# Side-chain swaps in a minibinder against a DUF4365 domain-containing protein

The target is a DUF4365 domain-containing protein from Gammaproteobacteria.

Target sequence: MPQYKRKRRTRELMIADLSTNHIEYFALKAGFSIEKLEVDYGYDVRLYTYNNDGEFENGTIYFQLKATDNIDQYRLKSGGFSFPIEKKHLETWLKEIEPVILILFDAQEEKAYWVYLQLYFEQQNIFFDAIQTERFSVHLNEVVDVDAIRKWRNYKNSLFSQLYGHIKRHV

Starting binder sequence: MTLEEVIAAFREALQELAEEVYEEEDDDDDDGFSGFSDDYSDAIEILYIAQRAMVALQRLRNQ

Computed backbone of the complex, before any changes:
Amino acid sequence: MPQYKRKRRTRELMIADLSTNHIEYFALKAGFSIEKLEVDYGYDVRLYTYNNDGEFENGTIYFQLKATDNIDQYRLKSGGFSFPIEKKHLETWLKEIEPVILILFDAQEEKAYWVYLQLYFEQQNIFFDAIQTERFSVHLNEVVDVDAIRKWRNYKNSLFSQLYGHIKRHV
Amino acid sequence: MTLEEVIAAFREALQELAEEVYEEEDDDDDDGFSGFSDDYSDAIEILYIAQRAMVALQRLRNQ
Repeated sequence: MPQYKRKRRTRELMIADLSTNHIEYFALKAGFSIEKLEVDYGYDVRLYTYNNDGEFENGTIYFQLKATDNIDQYRLKSGGFSFPIEKKHLETWLKEIEPVILILFDAQEEKAYWVYLQLYFEQQNIFFDAIQTERFSVHLNEVVDVDAIRKWRNYKNSLFSQLYGHIKRHV
Repeated sequence: MTLEEVIAAFREALQELAEEVYEEEDDDDDDGFSGFSDDYSDAIEILYIAQRAMVALQRLRNQ
């Protein structure tokens, strides 16, 4: 019999898929839908939201997902988790108009934590240009559940309400 | 010591700490995330606090 190595489904691939499934579960419970992005352009998943009549709402929410089998490497004694982000990628995400949510998924406990990146930096008055290192650590302390999904919708809707009627398409 | 001198000294110390605590980025080709060095996992708390202290110092300068 010929011996050759077939392509493997690694543990890393399995927990990445589990993290996406975890987010999708809660999105569906909230009455929303997700799209897995085929082109890995810095975002893994996009969330679509709907009003109480089931009508599509303008704007989406982007997600970056990180799954780990060893969440304790990020755990803070003071509570929550510290997660390092490369400054160069942070620039892209903070300049995004639509909300970008970072998700840290504990594959062992099957529990996810989140931070809304633009809001996090805004609330702490951390300007991108003030970052003095190649990486910056953000804090995650909020658990992903259906209420979190509804918060994300509210963040997006509030943002789009502020923008409506203030953007010019002609120059 | 002036505020600018304090900020400059703290920036240098922060950079040295970050170099010890963060893992090397050359092997990371994913979504812009990096890990912590296993050798310095206990310093993660200190790095977190130091980065926030640096932001606070820069806010004082801008007043």

All structures and binding outcomes described here are predicted, and none is measured.

1. The binder swaps L14V, I44L and Q51E together rank higher than the starting design and are kept. V14 lies against target T133, as the leucine did. Where I44 only grazed the surface, L44 settles on target Y74 and L76. E51 gives up hydrogen bonds to target T133 and the R135 backbone but bonds to both the side chain and backbone of S137, a good match for a carboxylate. The whole binder also shifts, and no single swap can take the credit.

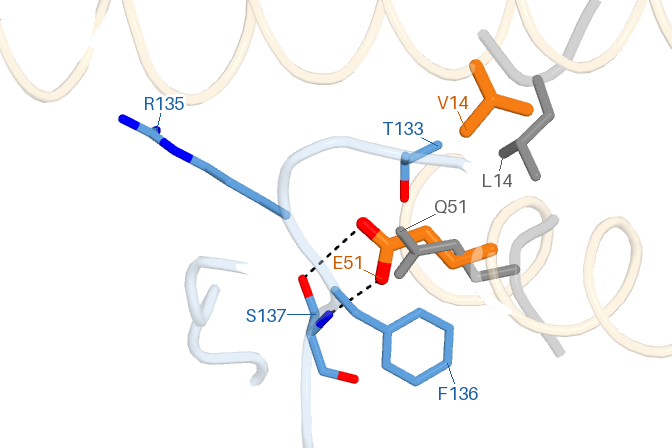
Q51E and L14V near target T133, R135, F136 and S137, with old side chains gray, new ones orange and target residues blue. The close-ups each come from a single predicted structure, whose polar contacts are dashed; the discussion ignores those that don't recur across predictions.

2. R52Y ranks higher than the best design so far and is carried forward. Tyrosine preserves the arginine's hydrogen bonds to target Y120 and the S137 backbone, and extends its packing from target F136 to I126. An aromatic ring with a polar tip probably suits this largely hydrophobic patch better than a flexible, charged chain.

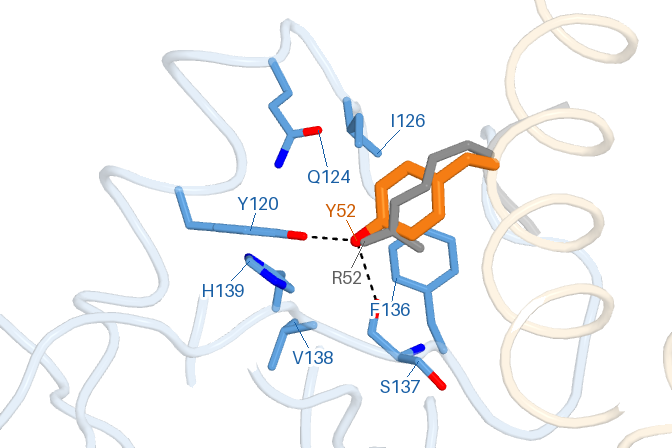
R52Y among target Y120, I126, F136 and S137.

3. With E25Q and F33M, the design ranks far lower, and both are dropped. E25 rested on target Q73, which Q25 hardly reaches, and M33 loses the phenylalanine's faint contact with target N70. Elsewhere, binder D38 and V55 part from target K77 and A130, respectively. These modest changes do not readily explain so large a fall.

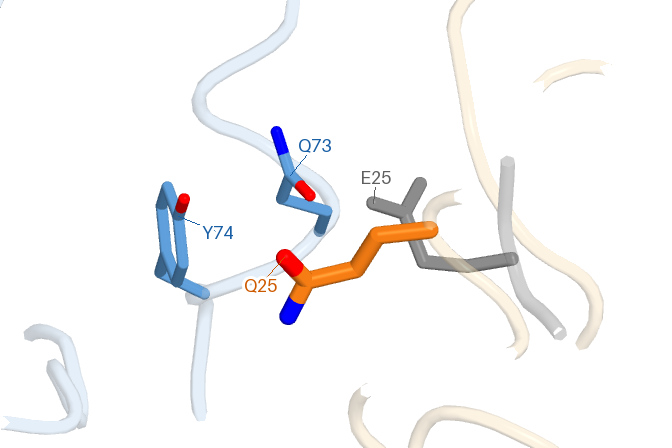
E25Q beside target Q73 and Y74.

4. The pair Q58V and R59S ranks higher and is retained. V58 covers target A130 and Q132 as the glutamine did, while S59 forfeits the arginine's hydrogen bonds to the backbone of target Q124 and N125. A compact nonpolar group may fit better beside target A130, but the contacts show no clear gain and the swaps are not tested separately.

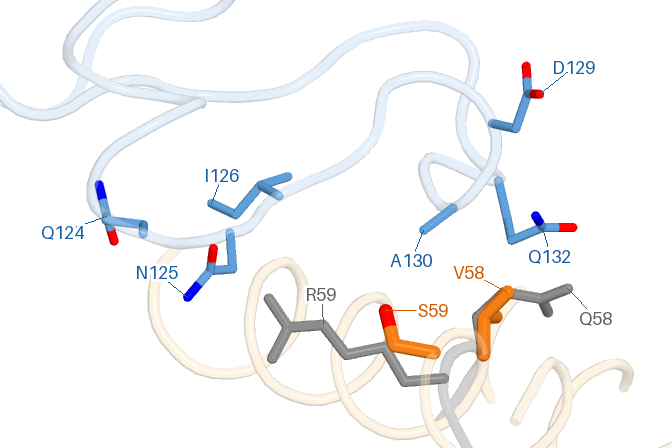
Q58V and R59S near target Q124, N125, A130 and Q132.

5. E20K with Y48F leaves the rank about level, and neither is adopted in this round. Binder position 20 has no stable contact with either charge. F48 keeps the tyrosine's packing on target L76 and H139 and adds S82, which suggests that the hydroxyl is dispensable.

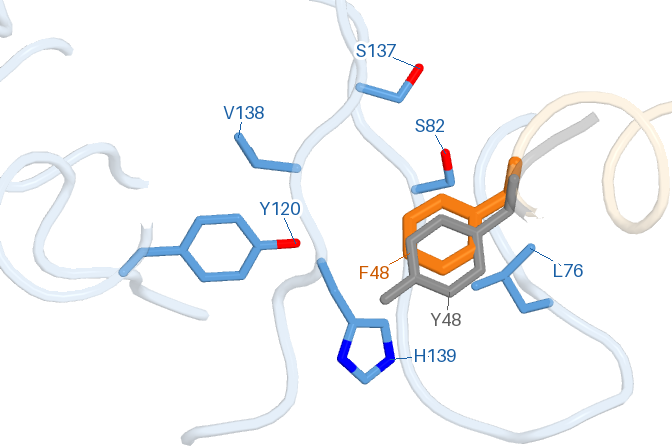
Y48F near target L76, S82 and H139.

6. R11Y also ranks about the same and is set aside. The ring touches target T133 as well as Q132, the arginine's partner, while binder D38 loses its salt bridge to target K77. The changes may offset each other, or both may matter little.

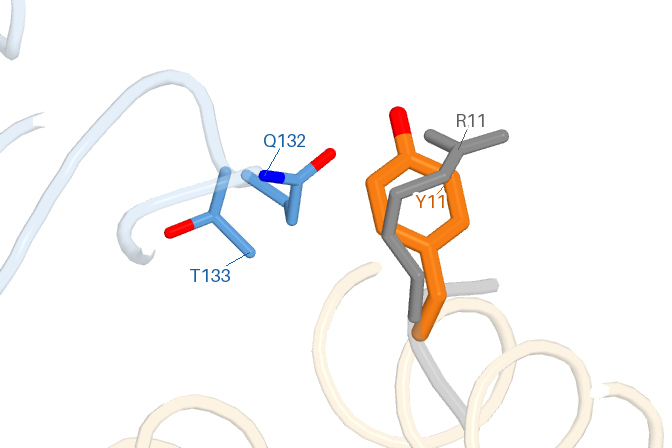
R11Y beside target Q132 and T133.

7. E45R ranks far lower and is discarded. E45 lies against target L76 and S78, accepting hydrogen bonds from the K77 and S78 backbone and the S78 hydroxyl. The arginine variant cannot be placed reliably on the target. A likely reason is that this loop offers donors suited to a carboxylate, whereas arginine is itself a donor and would bring positive charge close to target K77.

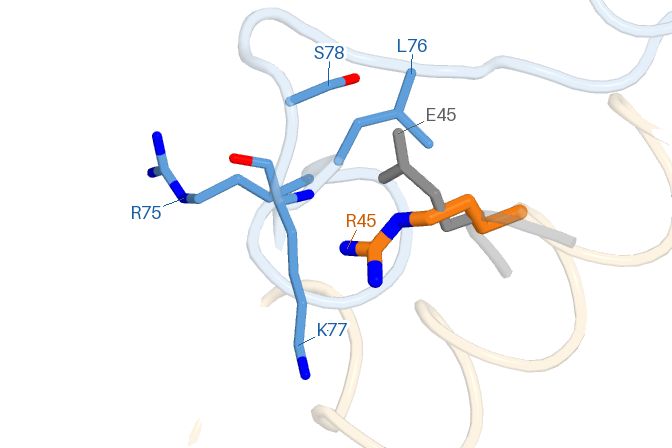
E45R, overlaid on the earlier design's pose, near target R75, L76, K77 and S78.

8. The L44Y variant ranks far lower, so leucine stays. L44 contacts both Y74 and L76 of the target, but tyrosine retains only Y74. The binder moves, separating its F36 from target N70 and D72 and its D38 from target K77. The site appears to accommodate a branched aliphatic side chain better than a long ring with a hydroxyl.

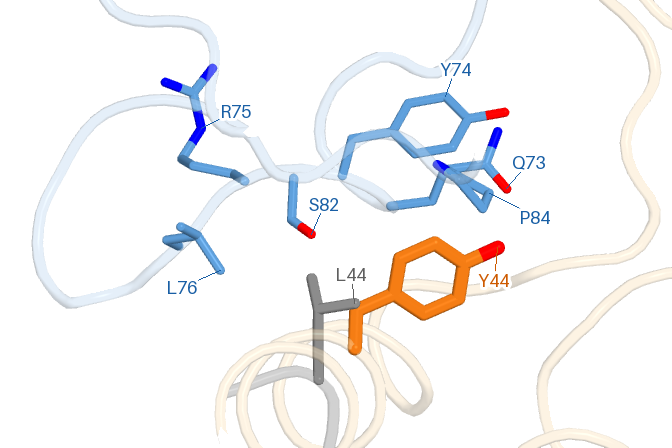
L44Y near target Q73, Y74, L76 and S82.

9. D38Y ranks lower and is not kept. The aspartate's salt bridge to target K77 gives way to a tyrosine with no lasting contact, and binder F36 comes off target N70, D72 and Q73. Since the bridge also disappears in round 6 without a penalty, disturbance of the neighboring binder loop may be the greater cost.

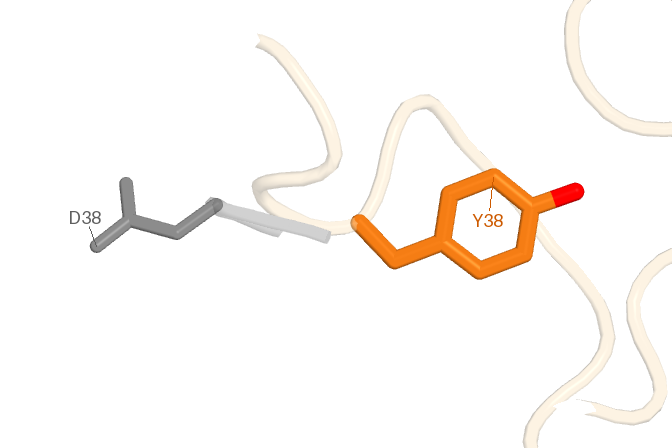
D38Y, with the old binder overlaid on the new pose and no target residue near enough to draw.

10. Together, G35E, F36P and S59N make little difference to the rank and are left out. Binder position 35 remains without a stable partner, and N59 only skims target N125 and A130. P36 holds target D72 but lacks the phenylalanine's contacts with N70 and Q73. That ring therefore seems nonessential, although the other swaps could mask a loss.

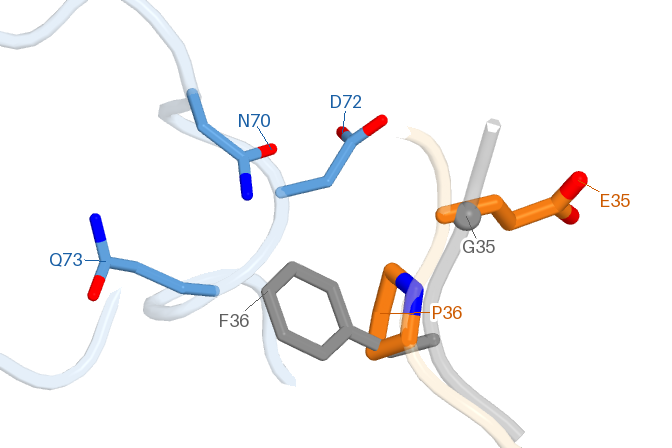
F36P and G35E near target N70, D72 and Q73.

11. Y52E ranks far lower, and tyrosine remains. Y52 packs against target Y120, I126 and F136 while hydrogen bonding to Y120 and the S137 backbone. With glutamate, no dependable bound arrangement is predicted. Removing the ring and putting a short, charged side chain against these hydrophobic residues is probably costly.

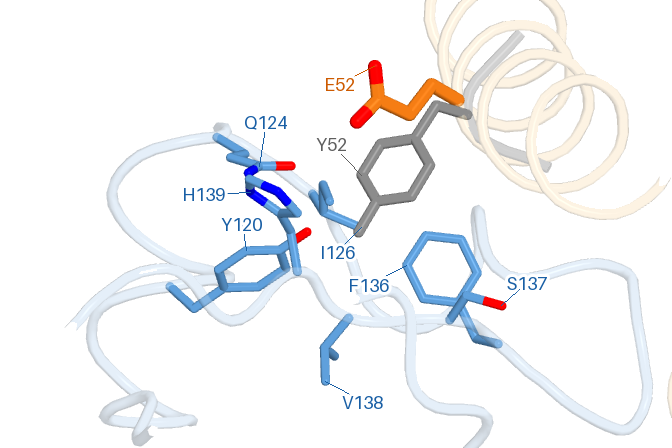
Y52E among target Y120, I126, F136 and S137.

12. Y48F combined with M54N ranks higher and becomes the best design so far. F48 adds target S82 and S137 to the tyrosine's contacts with L76 and H139. N54 largely withdraws from target Q132 and T133, where the methionine sat and binder E4 now packs, and binder R11 moves from target Q132 to R135. Y48F brings no gain alongside E20K in round 5, so the benefit may depend on M54N or on the combination.

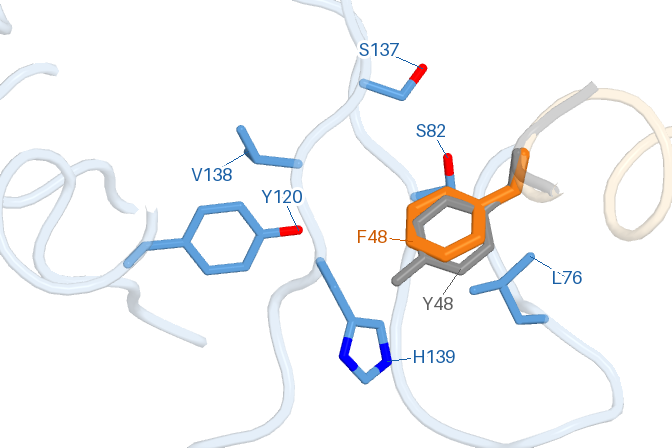
Y48F near target L76, S82, S137 and H139.

13. E25L ranks lower and is dropped. Leucine reaches target Q73, whereas the glutamate has no stable contact at this stage. However, binder E4 leaves target Q132 and T133, and binder R11 returns from target R135 to Q132. This rearrangement along the first helix may outweigh the new packing.

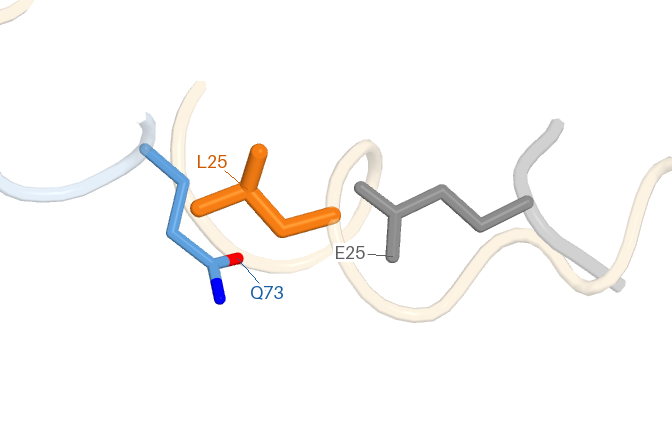
E25L beside target Q73, with the old binder overlaid on the new pose.

14. A design carrying Y22L and E25N ranks far lower and is not pursued. Beforehand, Y22 rests on target N70 and E25 has no regular partner; afterward, the binder's placement is uncertain. Loss of the aromatic ring may contribute, but the other variants that replace E25 also rank lower, so either swap could be responsible.

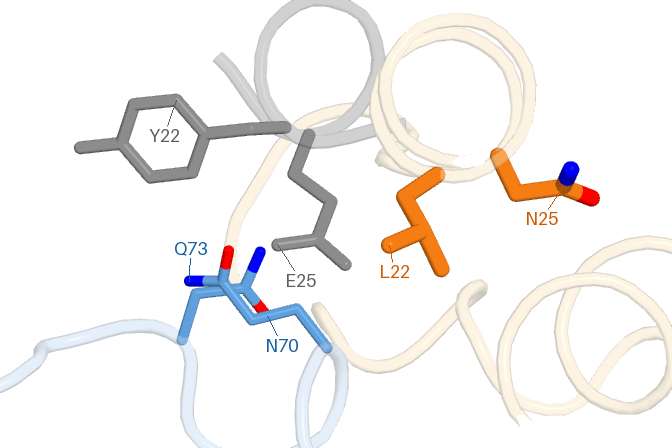
Y22L and E25N, overlaid on the earlier design's pose, near target N70 and Q73.

15. A18E ranks far lower, leaving alanine in place. A18 makes only glancing contact with target N70 and Q73, and the variant yields no trustworthy model of the complex. There may be too little room here for a larger, charged side chain.

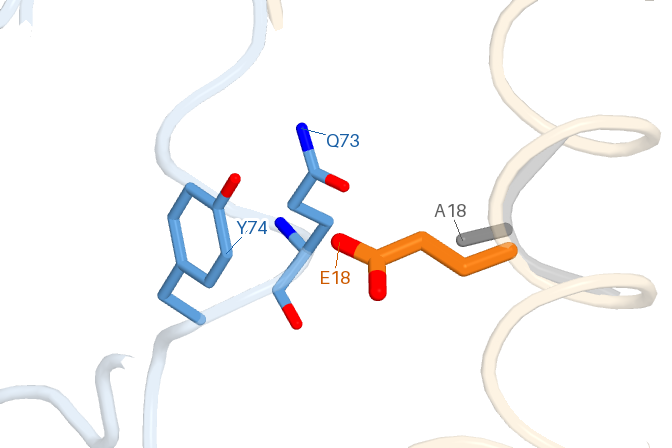
A18E, overlaid on the earlier design's pose, near target Q73 and Y74.

16. A18L with D38P likewise ranks far lower and is discarded. A18 just brushes target N70 and Q73, as D38 does target K77, and the new contacts cannot be assigned with confidence. A size limit at binder position 18 would fit both this round and the previous one, although proline could separately distort the second helix.

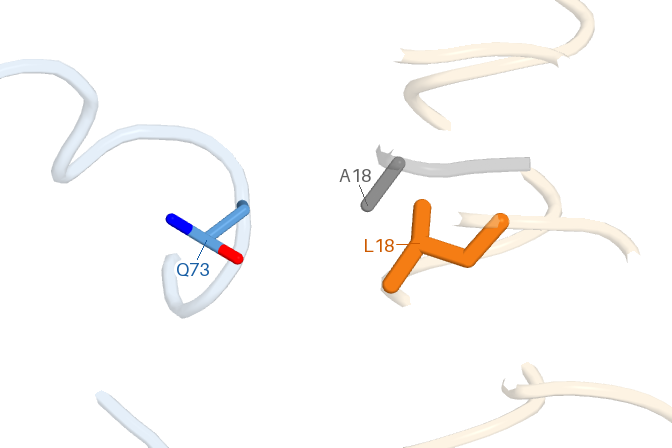
A18L, overlaid on the earlier design's pose, beside target Q73.

17. D38E ranks about level with the best design so far and is not adopted. The longer glutamate forms a salt bridge with target K77, which the aspartate now scarcely reaches. This charge pair apparently adds little predicted affinity, perhaps because binder D42 already engages the same lysine.

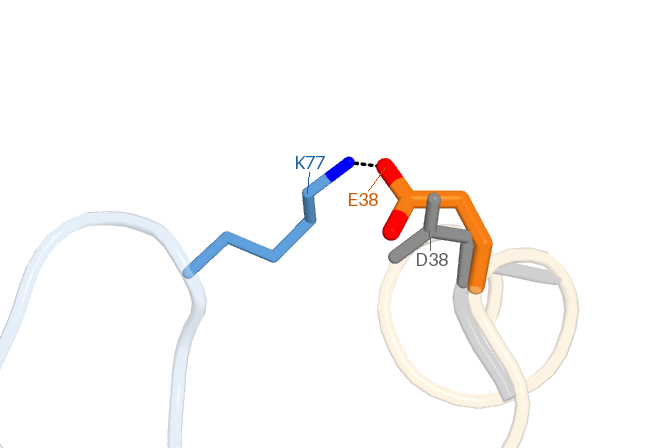
D38E beside target K77.

The best design overall comes from round 12 and ranks far higher than the start, with a confidently predicted interface. It carries L14V, I44L, Y48F, Q51E, R52Y, M54N, Q58V and R59S.

Final binder sequence: MTLEEVIAAFREAVQELAEEVYEEEDDDDDDGFSGFSDDYSDALEILFIAEYANVALVSLRNQ

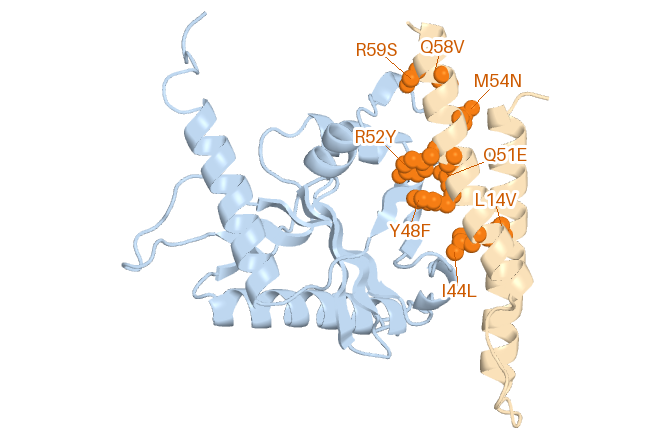
The final complex, with the target pale blue, the binder pale orange and side chains that differ from the start as orange spheres.

Against this target, the predictions favor an interface carried mainly by the binder's second helix. The clearest preferences are a carboxylate at position 45, facing the target's K77–S78 loop, and a tyrosine at 52, combining hydrogen bonds with packing on target Y120, I126 and F136. Between them, the favored design has a medium-sized aliphatic residue at 44 against target Y74 and L76, an aromatic ring at 48 against target L76 and H139, and a hydrogen-bond acceptor at 51 for target S137. Binder V55 and V58 provide compact nonpolar cover around target A130. The separate contributions of binder positions 48, 51, 55 and 58 remain untested.

On the first helix, the predictions favor keeping position 18 small and retaining E25 and, less certainly, Y22. They disfavor arginine at binder position 45, glutamate at 52 and tyrosine at 38 or 44, and they show no net benefit from extra peripheral contacts made by Y11 or E38.